A tryptophan sits among small serines, threonines and alanines on the strands of this target, a DUF7264 domain-containing protein from Nocardioides. The binder is a nanobody, numbered sequentially along its chain rather than by an antibody scheme. Every structure here is computed, and every verdict on binding comes from assessing those models, not from measurement.

Target: MSCSFSMGIDPEYVDLNLTTGADFTCTGELDQDFPAGSTLSLVFTTESPTSWAATITGPEAVWQVDKAAADTVPDGTGVRLVYVNGSTDQVWAAGKVRRHG

Starting nanobody: DVQLVESGGGLVQPGGSLRLSCAYSGSTSSINRIDWYRQAPGKERELVAGITMQHYNKADSTNYADSVKGRFTISRDSAKNTVYLQMNSLKPEDTAVYYCNAIIFGADDIERYWGQGTQVTVSS

Backbone model:
Amino acid sequence: MSCSFSMGIDPEYVDLNLTTGADFTCTGELDQDFPAGSTLSLVFTTESPTSWAATITGPEAVWQVDKAAADTVPDGTGVRLVYVNGSTDQVWAAGKVRRHG
Amino acid sequence: DVQLVESGGGLVQPGGSLRLSCAYSGSTSSINRIDWYRQAPGKERELVAGITMQHYNKADSTNYADSVKGRFTISRDSAKNTVYLQMNSLKPEDTAVYYCNAIIFGADDIERYWGQGTQVTVSS
């Protein structure tokens, strides 16, 4: 099971849906390969911020996060989708965690 | 705040090896990634290698500039709060000041902290 998204130039609001007791999986895709040195991370706004970096292969960014880790993120936690490459820092999306179950 | 201190630079012959260290301290639990950059005289600072600190599967992920792939290795010792850059098969064009940079995701921003740099000179 995965989610897919394509991002425009402007950041957008997006809620991150997490299901208690389930792994989190998501696939994002660009129109072309990610440049070398790219990272794409889901960044959670907590007292000690935690992030989940995607595995990047060509144009795809994939998250596969075990339920043990995914269950640690509370409902309502702020989340940003952050792209970094060299000196480039961009927030591609921001929202909150919506926890189901 | 995070402080970064680079060490391990020096003079080495072509084909030689050096290991750079980036010791980080302060509010270290929030560090998302640490990158090595280098800057040769008259050139812009360029990304060399980066290490992203993973929390959910405990394996760090790494990336490299094409010019150093296969020769340089970035690694981390979390017990020592130190990131290493192992540089093998050094070439004169690797001569530069090497800096480490930490990226911290704050509540509303992305923060970057820089070290003071360490000189690497590859010359016969």
């Amino acid at each position: 099971m995965s989610c897919s998204f394509s991002m425009g130039i402007d950041p957008e609001y997006v809620d991150l849906n997490l299901t208690t007791g389930a792994d989190f999986t998501c696939t994002g895709e660009l129109d072309q390969d990610f440049p070398a040195g790219s990272t794409l991370s889901l960044v959670f706004t907590t007292e000690s911020p935690t992030s989940w970096a995607a595995t990047i292969t060509g144009p795809e960014a994939v998250w596969q996060v075990d339920k043990a880790a995914a269950d640690t993120v509370p409902d309502g936690t702020g989340v940003r989708l952050v792209y970094v490459n060299g000196s480039t820092d961009q927030v591609w999306a921001a929202g909150k965690v919506r926890r189901h179950g | 705040d995070v402080q970064l201190v680079e060490s391990g630079g020096g003079l080495v012959q072509p084909g030689g090896s050096l290991r750079l260290s980036c010791a980080y301290s302060g509010s270290t639990s929030s560090i998302n990634r640490i990158d090595w950059y280098r800057q040769a005289p008259g050139k812009e600072r360029e990304l060399v290698a980066g290490i992203t600190m993973q929390h959910y599967n405990k394996a760090d992920s790494t990336n490299y500039a094409d010019s150093v792939k296969g020769r340089f290795t970035i690694s981390r010792d979390s017990a020592k709060n130190t990131v290493y850059l192992q540089m093998n098969s050094l070439k004169p064009e690797d001569t530069a000041v090497y800096y480490c940079n930490a990226i911290i995701f704050g509540a509303d921003d992305i923060e970057r902290y820089w070290g003071q740099g360490t000189q690497v000179t590859v010359s016969s």

In the starting model, the binder's Tyr56 (CDR2) lies against target Trp52 and Val65 and hydrogen-bonds to the Ala53 backbone. In the binder's CDR3, Phe105 covers target Ser41, Val43, Ser51 and Val82, while Arg112 forms a salt bridge with target Asp89. All mutations are in the binder, and each variant is built on and compared with the running best, initially this design.

What happens with H55W in CDR2 and F105W in CDR3?

Prediction: A large loss is expected, with no reliable pose. His55 had no steady contact, so one suspicion is that tryptophan is too bulky for the patch under Phe105. The starting design stays.

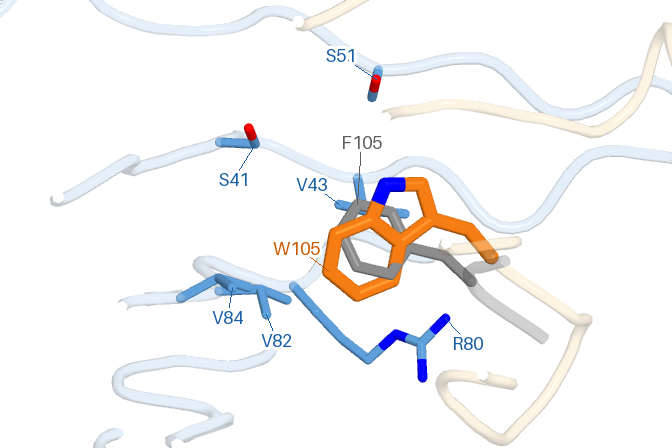
F105W near target Ser41, Val43, Ser51 and Val82, with the old side chain gray, the new one orange and target residues blue. These views use one predicted model apiece and draw its polar contacts as dashes; some don't hold up in repeat predictions, and the text doesn't count them.

How do H55Y, F105E and I110Y fare?

Prediction: They are expected to hurt badly and are dropped. The model finds no dependable placement. Glutamate may be a poor partner for target Val43 and Val82, though Ile110, which touched Val82 and Asp89, changes too.

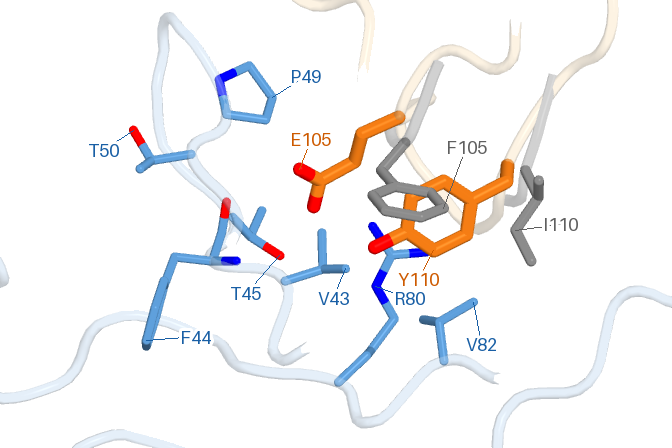
F105E and I110Y, overlaid on the earlier pose, near target Val43, Arg80 and Val82.

What about S30A in CDR1 with F105L?

Prediction: Computed binding is essentially unchanged, so the starting design stands. Binder position 30 remains peripheral. Leu105 keeps only target Val43, suggesting that a smaller hydrophobic side chain can suffice.

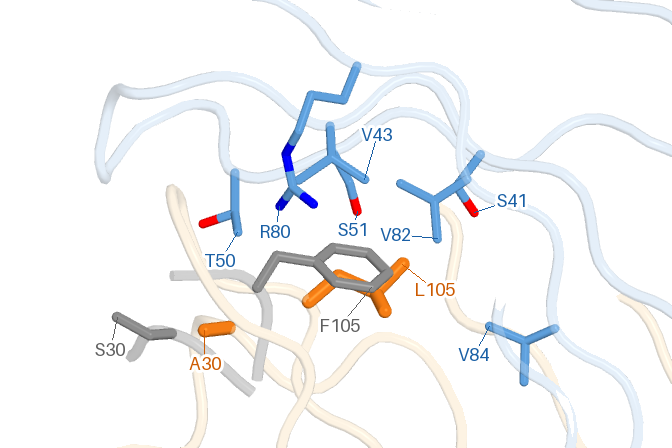
F105L and S30A near target Val43, Thr50 and Ser51.

Where do S30G, Y56R and D109F lead?

Prediction: To a predicted loss, with an uncertain pose, and none is kept. Ser30 and Asp109 only grazed the target, so removing the Tyr56 ring from target Trp52 is the likeliest cause.

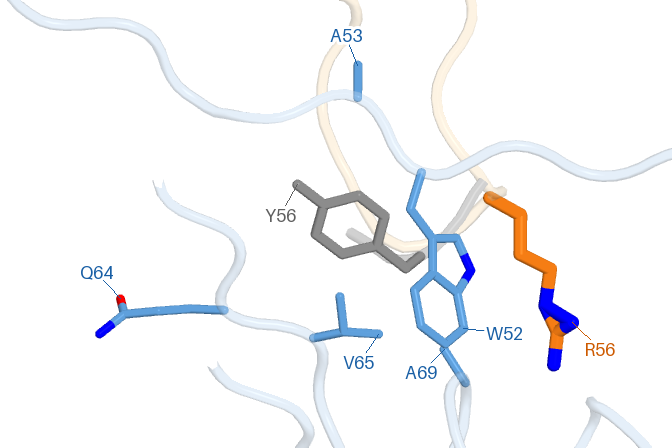
Y56R, overlaid on the earlier pose, near target Trp52, Ala53 and Val65.

What follows from S30T, N32A and R112E?

Prediction: The set is computed to be strongly unfavorable and is discarded. No trustworthy pose emerges. Arg112 bonded to the target's Gly86 backbone and Asp89, and a glutamate would probably repel that aspartate.

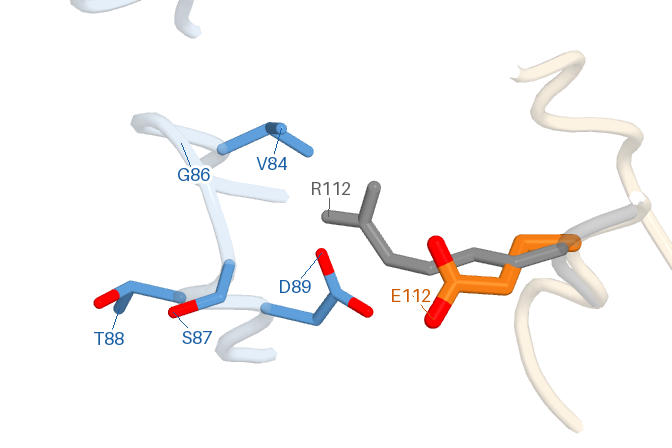
R112E, overlaid on the earlier pose, near target Gly86 and Asp89.

What do G106Y, A107Y and D108E do in CDR3?

Prediction: They bring a large predicted gain and become the running best. Tyr106 hydrogen-bonds to target Glu47, and Tyr107 lies across Thr45, Thr46 and Glu47. Backbone bonding to target Arg80 passes from binder position 106 to 107 and 108. The rings plausibly cover surface that glycine and alanine could not, although credit belongs to the set.

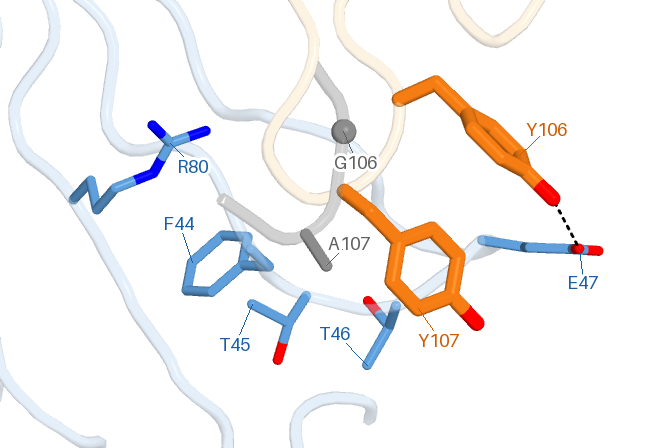
A107Y and G106Y near target Thr45, Glu47 and Arg80.

How does T52V in CDR2 combine with F105L?

Prediction: The pair is expected to help and is carried forward. Val52 meets target Thr39 as threonine did, and Leu105 retains Val43 and Val84. Binder Ser30 and Asn32 gain hydrogen bonds to target Thr50 and Ser51, while both CDR3 tyrosines leave Glu47. The smaller leucine may let the loops resettle.

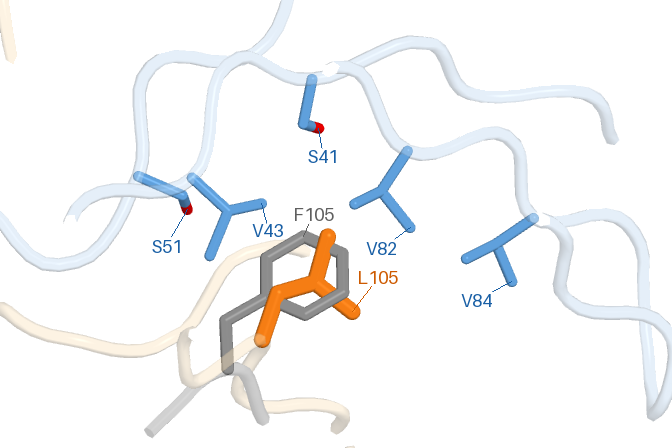
F105L near target Ser41, Val43 and Val84.

What is the effect of S30Y, Y56K, Y106I and Y107F?

Prediction: They are predicted to impair binding sharply, leaving the running best in place. Phe107 preserves the tyrosine's contacts with target Phe44, Thr45 and Gly78 through Arg80. Lys56, however, has no steady partner, which points to the lost packing around target Trp52.

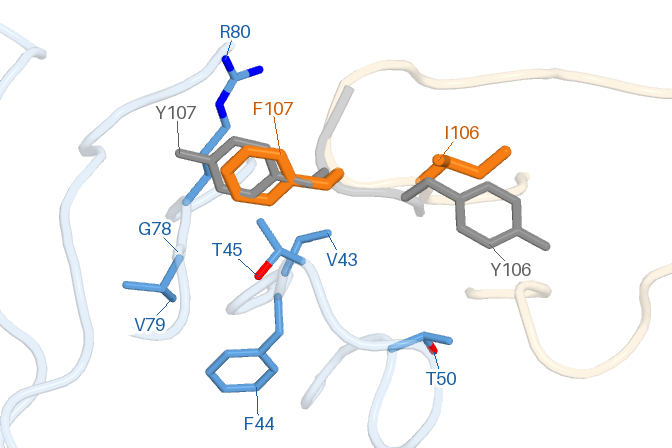
Y107F and Y106I near target Phe44, Thr45, Thr50 and Arg80.

How about R33L in CDR1 with I104L and Y107N?

Prediction: A heavy loss is computed, and the variant is set aside. Asn107 keeps the backbone bond to target Arg80 but none of the ring's packing, so that bond alone seems insufficient. Leu33 also gives up arginine's hydrogen bond to the target's Gly37 backbone.

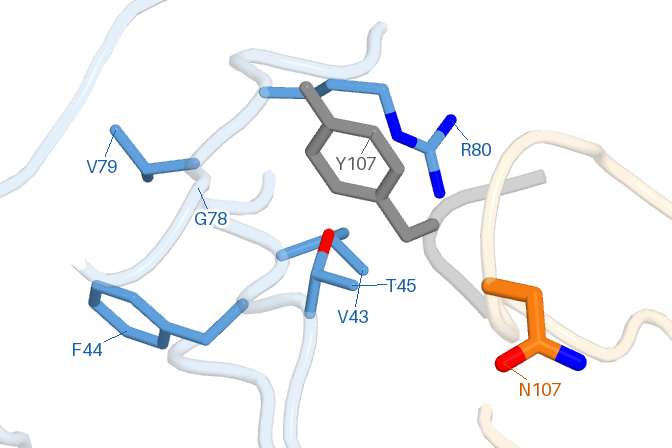
Y107N near target Phe44, Thr45 and Arg80.

What comes of Y56F, Y107L and I110S?

Prediction: This combination is expected to hurt greatly and goes no further. The pose shifts. Lacking a hydroxyl, Phe56 holds only target Trp52, without the Ala53 bond. Leu107 misses target Phe44, and Ser110's new hydrogen bond to Asp89 apparently cannot compensate.

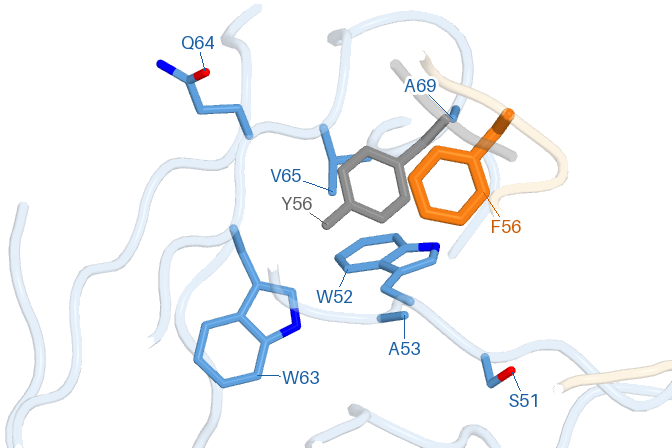
Y56F near target Trp52, Ala53 and Val65.

And Y56K together with Y107S?

Prediction: The pair is computed to be very unfavorable and is not kept. No convincing pose remains, probably because both tyrosine rings, seated on separate target patches, go at once.

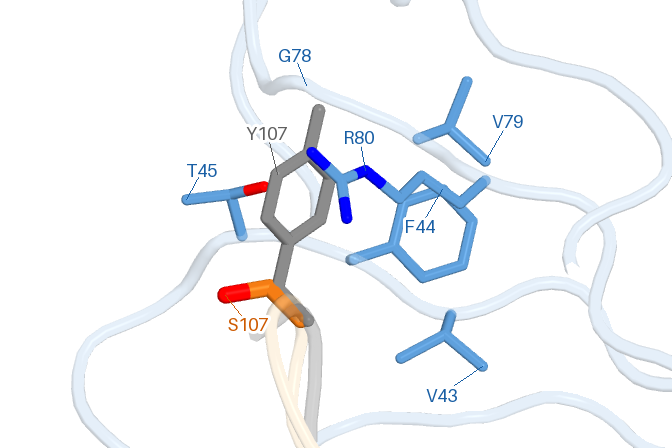
Y107S near target Phe44, Thr45 and Arg80.

How do S30A, N32D, K58P and Y106G turn out?

Prediction: The predicted loss is large, so the running best holds. Asp32 bonds to target Ser51 but no longer Ser41, and both Ala30 and Gly106 let go of Thr50. Pro58 makes no steady contact but might distort CDR2, since nearby Tyr56 loses its bond to target Ala53.

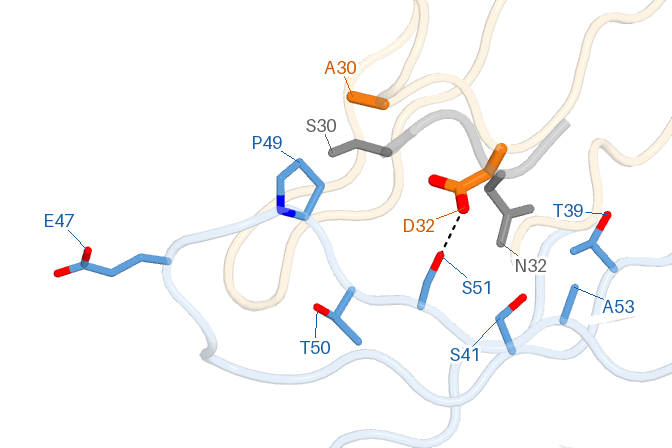
N32D and S30A near target Ser41, Pro49, Thr50 and Ser51.

What results from N32Y, Y56S and Y106M?

Prediction: They are predicted to impair binding severely and are dropped. The placement is unreliable. Serine is presumably too short to replace Tyr56 against target Trp52, and tyrosine may not fit where Asn32 bonded to target Ser41 and Ser51.

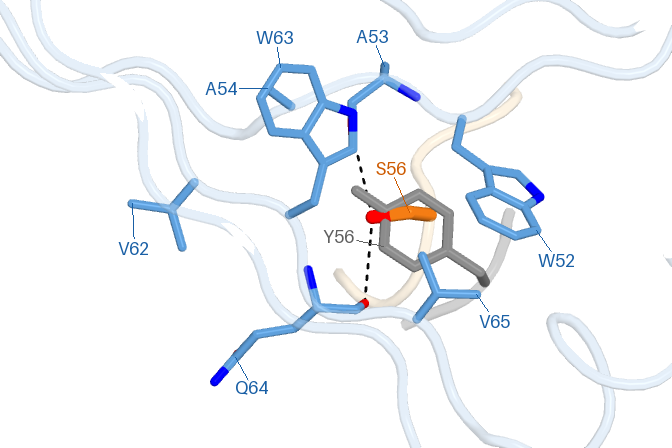
Y56S near target Trp52, Ala53 and Val65.

What do S30Y and Y106D bring?

Prediction: No real change is expected, and the running best stays. Tyr30 rests on target Thr50, while Asp106 leaves it and merely brushes Val43. The ring at binder position 106 thus looks dispensable, at least when CDR1 covers Thr50.

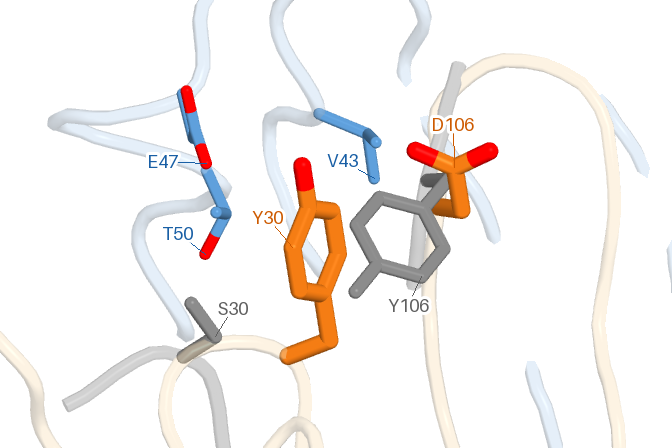
S30Y and Y106D near target Val43, Glu47 and Thr50.

Where do R33N, M53F and N57G take the design?

Prediction: To a predicted gain and a new running best. Asn33 stays on target Thr39 but drops the Gly37 backbone bond, which framework Asn63 now supplies. Binder Leu47 reaches target Ala36, and Lys58 reaches Gln64. Phe53 and Gly57 hardly meet the target, so any benefit from them is probably indirect.

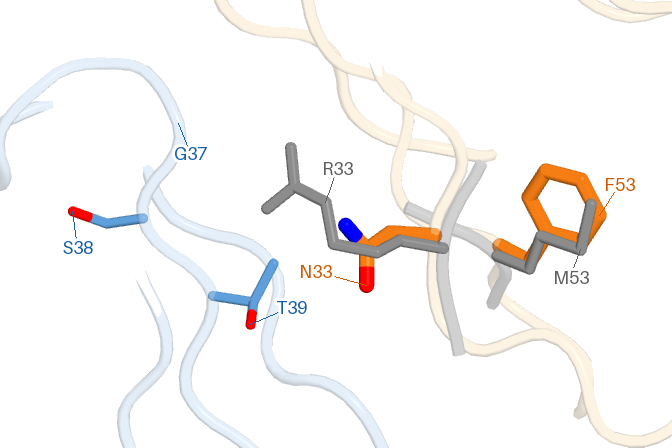
R33N and M53F near target Gly37, Ser38 and Thr39.

What happens with V52I, K58G, I103V and I110T?

Prediction: The set is computed to be favorable and becomes the running best. The longer Ile52 packs against target Thr39 and Ile56, and Thr110 adds a hydrogen bond to Asp89 while still packing there. Gly58 gives up its bond to target Gln64, but binder Gln54, Ala59 and Ser61 now engage Thr55, perhaps because CDR2 bends more freely. Val103 has no steady contact.

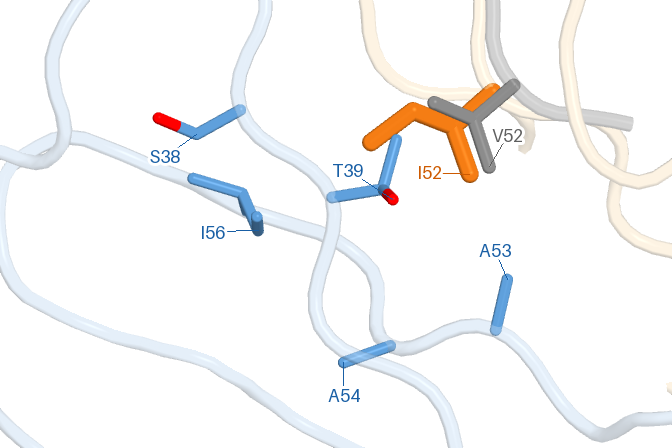
V52I near target Thr39, Ala54 and Ile56.

How do L105G, Y107D, E108H and R112I fare?

Prediction: They are expected to hurt severely and are discarded. No credible pose is found, plausibly because CDR3 loses its packing on target Val43 and Phe44 along with its salt bridges to Arg80 and Asp89.

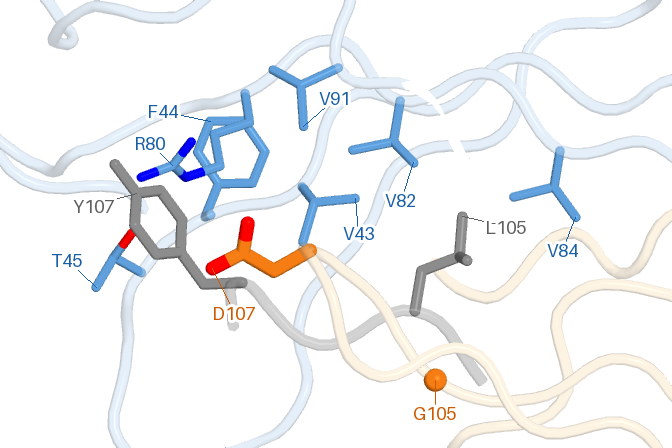
Y107D and L105G near target Val43, Phe44 and Arg80.

What about I52V, F53T, Y56F and L105R?

Prediction: A large loss is computed, so none is adopted. Val52 retreats from target Thr39 and Ile56, and charged Arg105 leaves Val43 for Val84. Phe56 retains target Trp52, Ala69 and the Asp66 backbone bond, losing Pro49, so the missing hydroxyl need not be the main cause.

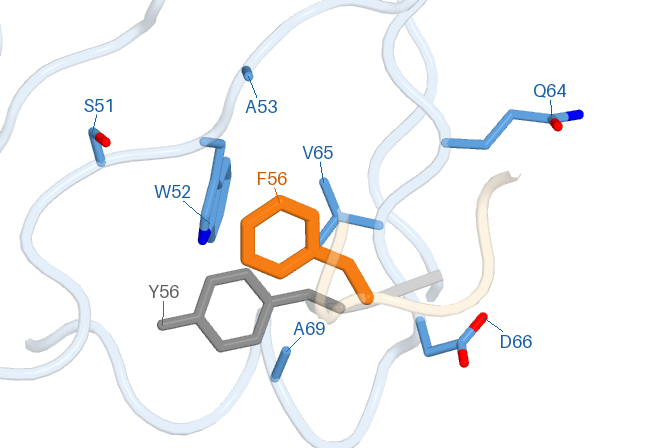
Y56F near target Trp52, Asp66 and Ala69.

What is the effect of S30R, G57Y, L105A and Y106N?

Prediction: They are predicted to impair binding, and the running best stands. Arg30 bonds to target Thr50 and Tyr57 meets Gln64, but Ala105 and Asn106 only skim Val43 and Thr50. Binder Tyr56 also loses its backbone bond with target Asp66, hinting that CDR2 prefers glycine at 57.

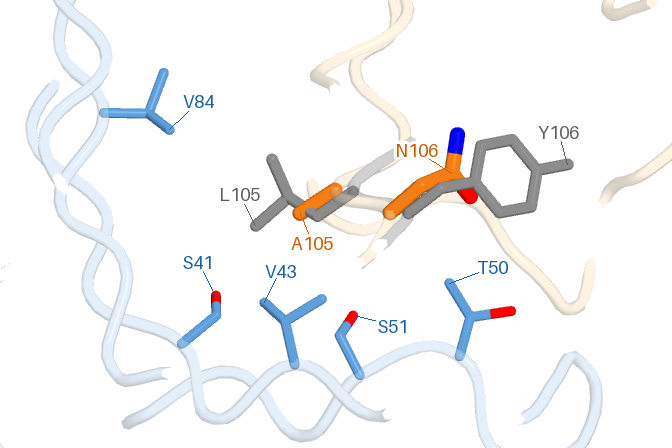
L105A and Y106N near target Val43, Thr50 and Ser51.

The best design overall is the one completed by V52I, K58G, I103V and I110T. It also carries R33N, M53F, N57G, F105L, G106Y, A107Y and D108E. Its interface is modelled with confidence, and its predicted binding is far better than at the start.

Final nanobody: DVQLVESGGGLVQPGGSLRLSCAYSGSTSSINNIDWYRQAPGKERELVAGIIFQHYGGADSTNYADSVKGRFTISRDSAKNTVYLQMNSLKPEDTAVYYCNAVILYYEDTERYWGQGTQVTVSS

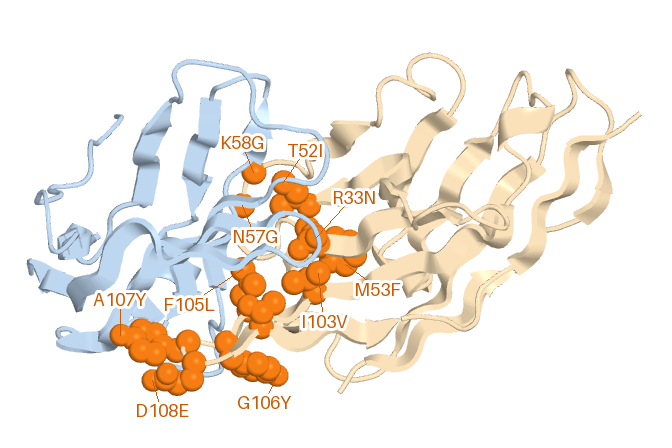
The final complex, with the target pale blue, the binder pale orange and side chains that differ from the start as orange spheres.

For this target, the predictions favor tyrosines at binder positions 56, against target Trp52, and 107, across Phe44, Thr45 and Gly78 through Arg80. Every variant replacing either is predicted to lose, though neither is changed alone. Between these patches, target Val43 suits leucine or phenylalanine at binder position 105, and Ser41 and Ser51 suit the hydrogen bonds of binder Asn32.

The models also favor complementary charges, with binder Glu108 facing target Arg80 and binder Arg112, beside Thr110, facing target Asp89. In CDR2, Ile52 against target Thr39 and Ile56, together with glycines at 57 and 58, accompanies predicted gains. Binder positions 30 and 106 appear more tolerant. The predictions argue against charged, tiny or oversized side chains at 105, against removing either key tyrosine, and against an acidic residue at 112.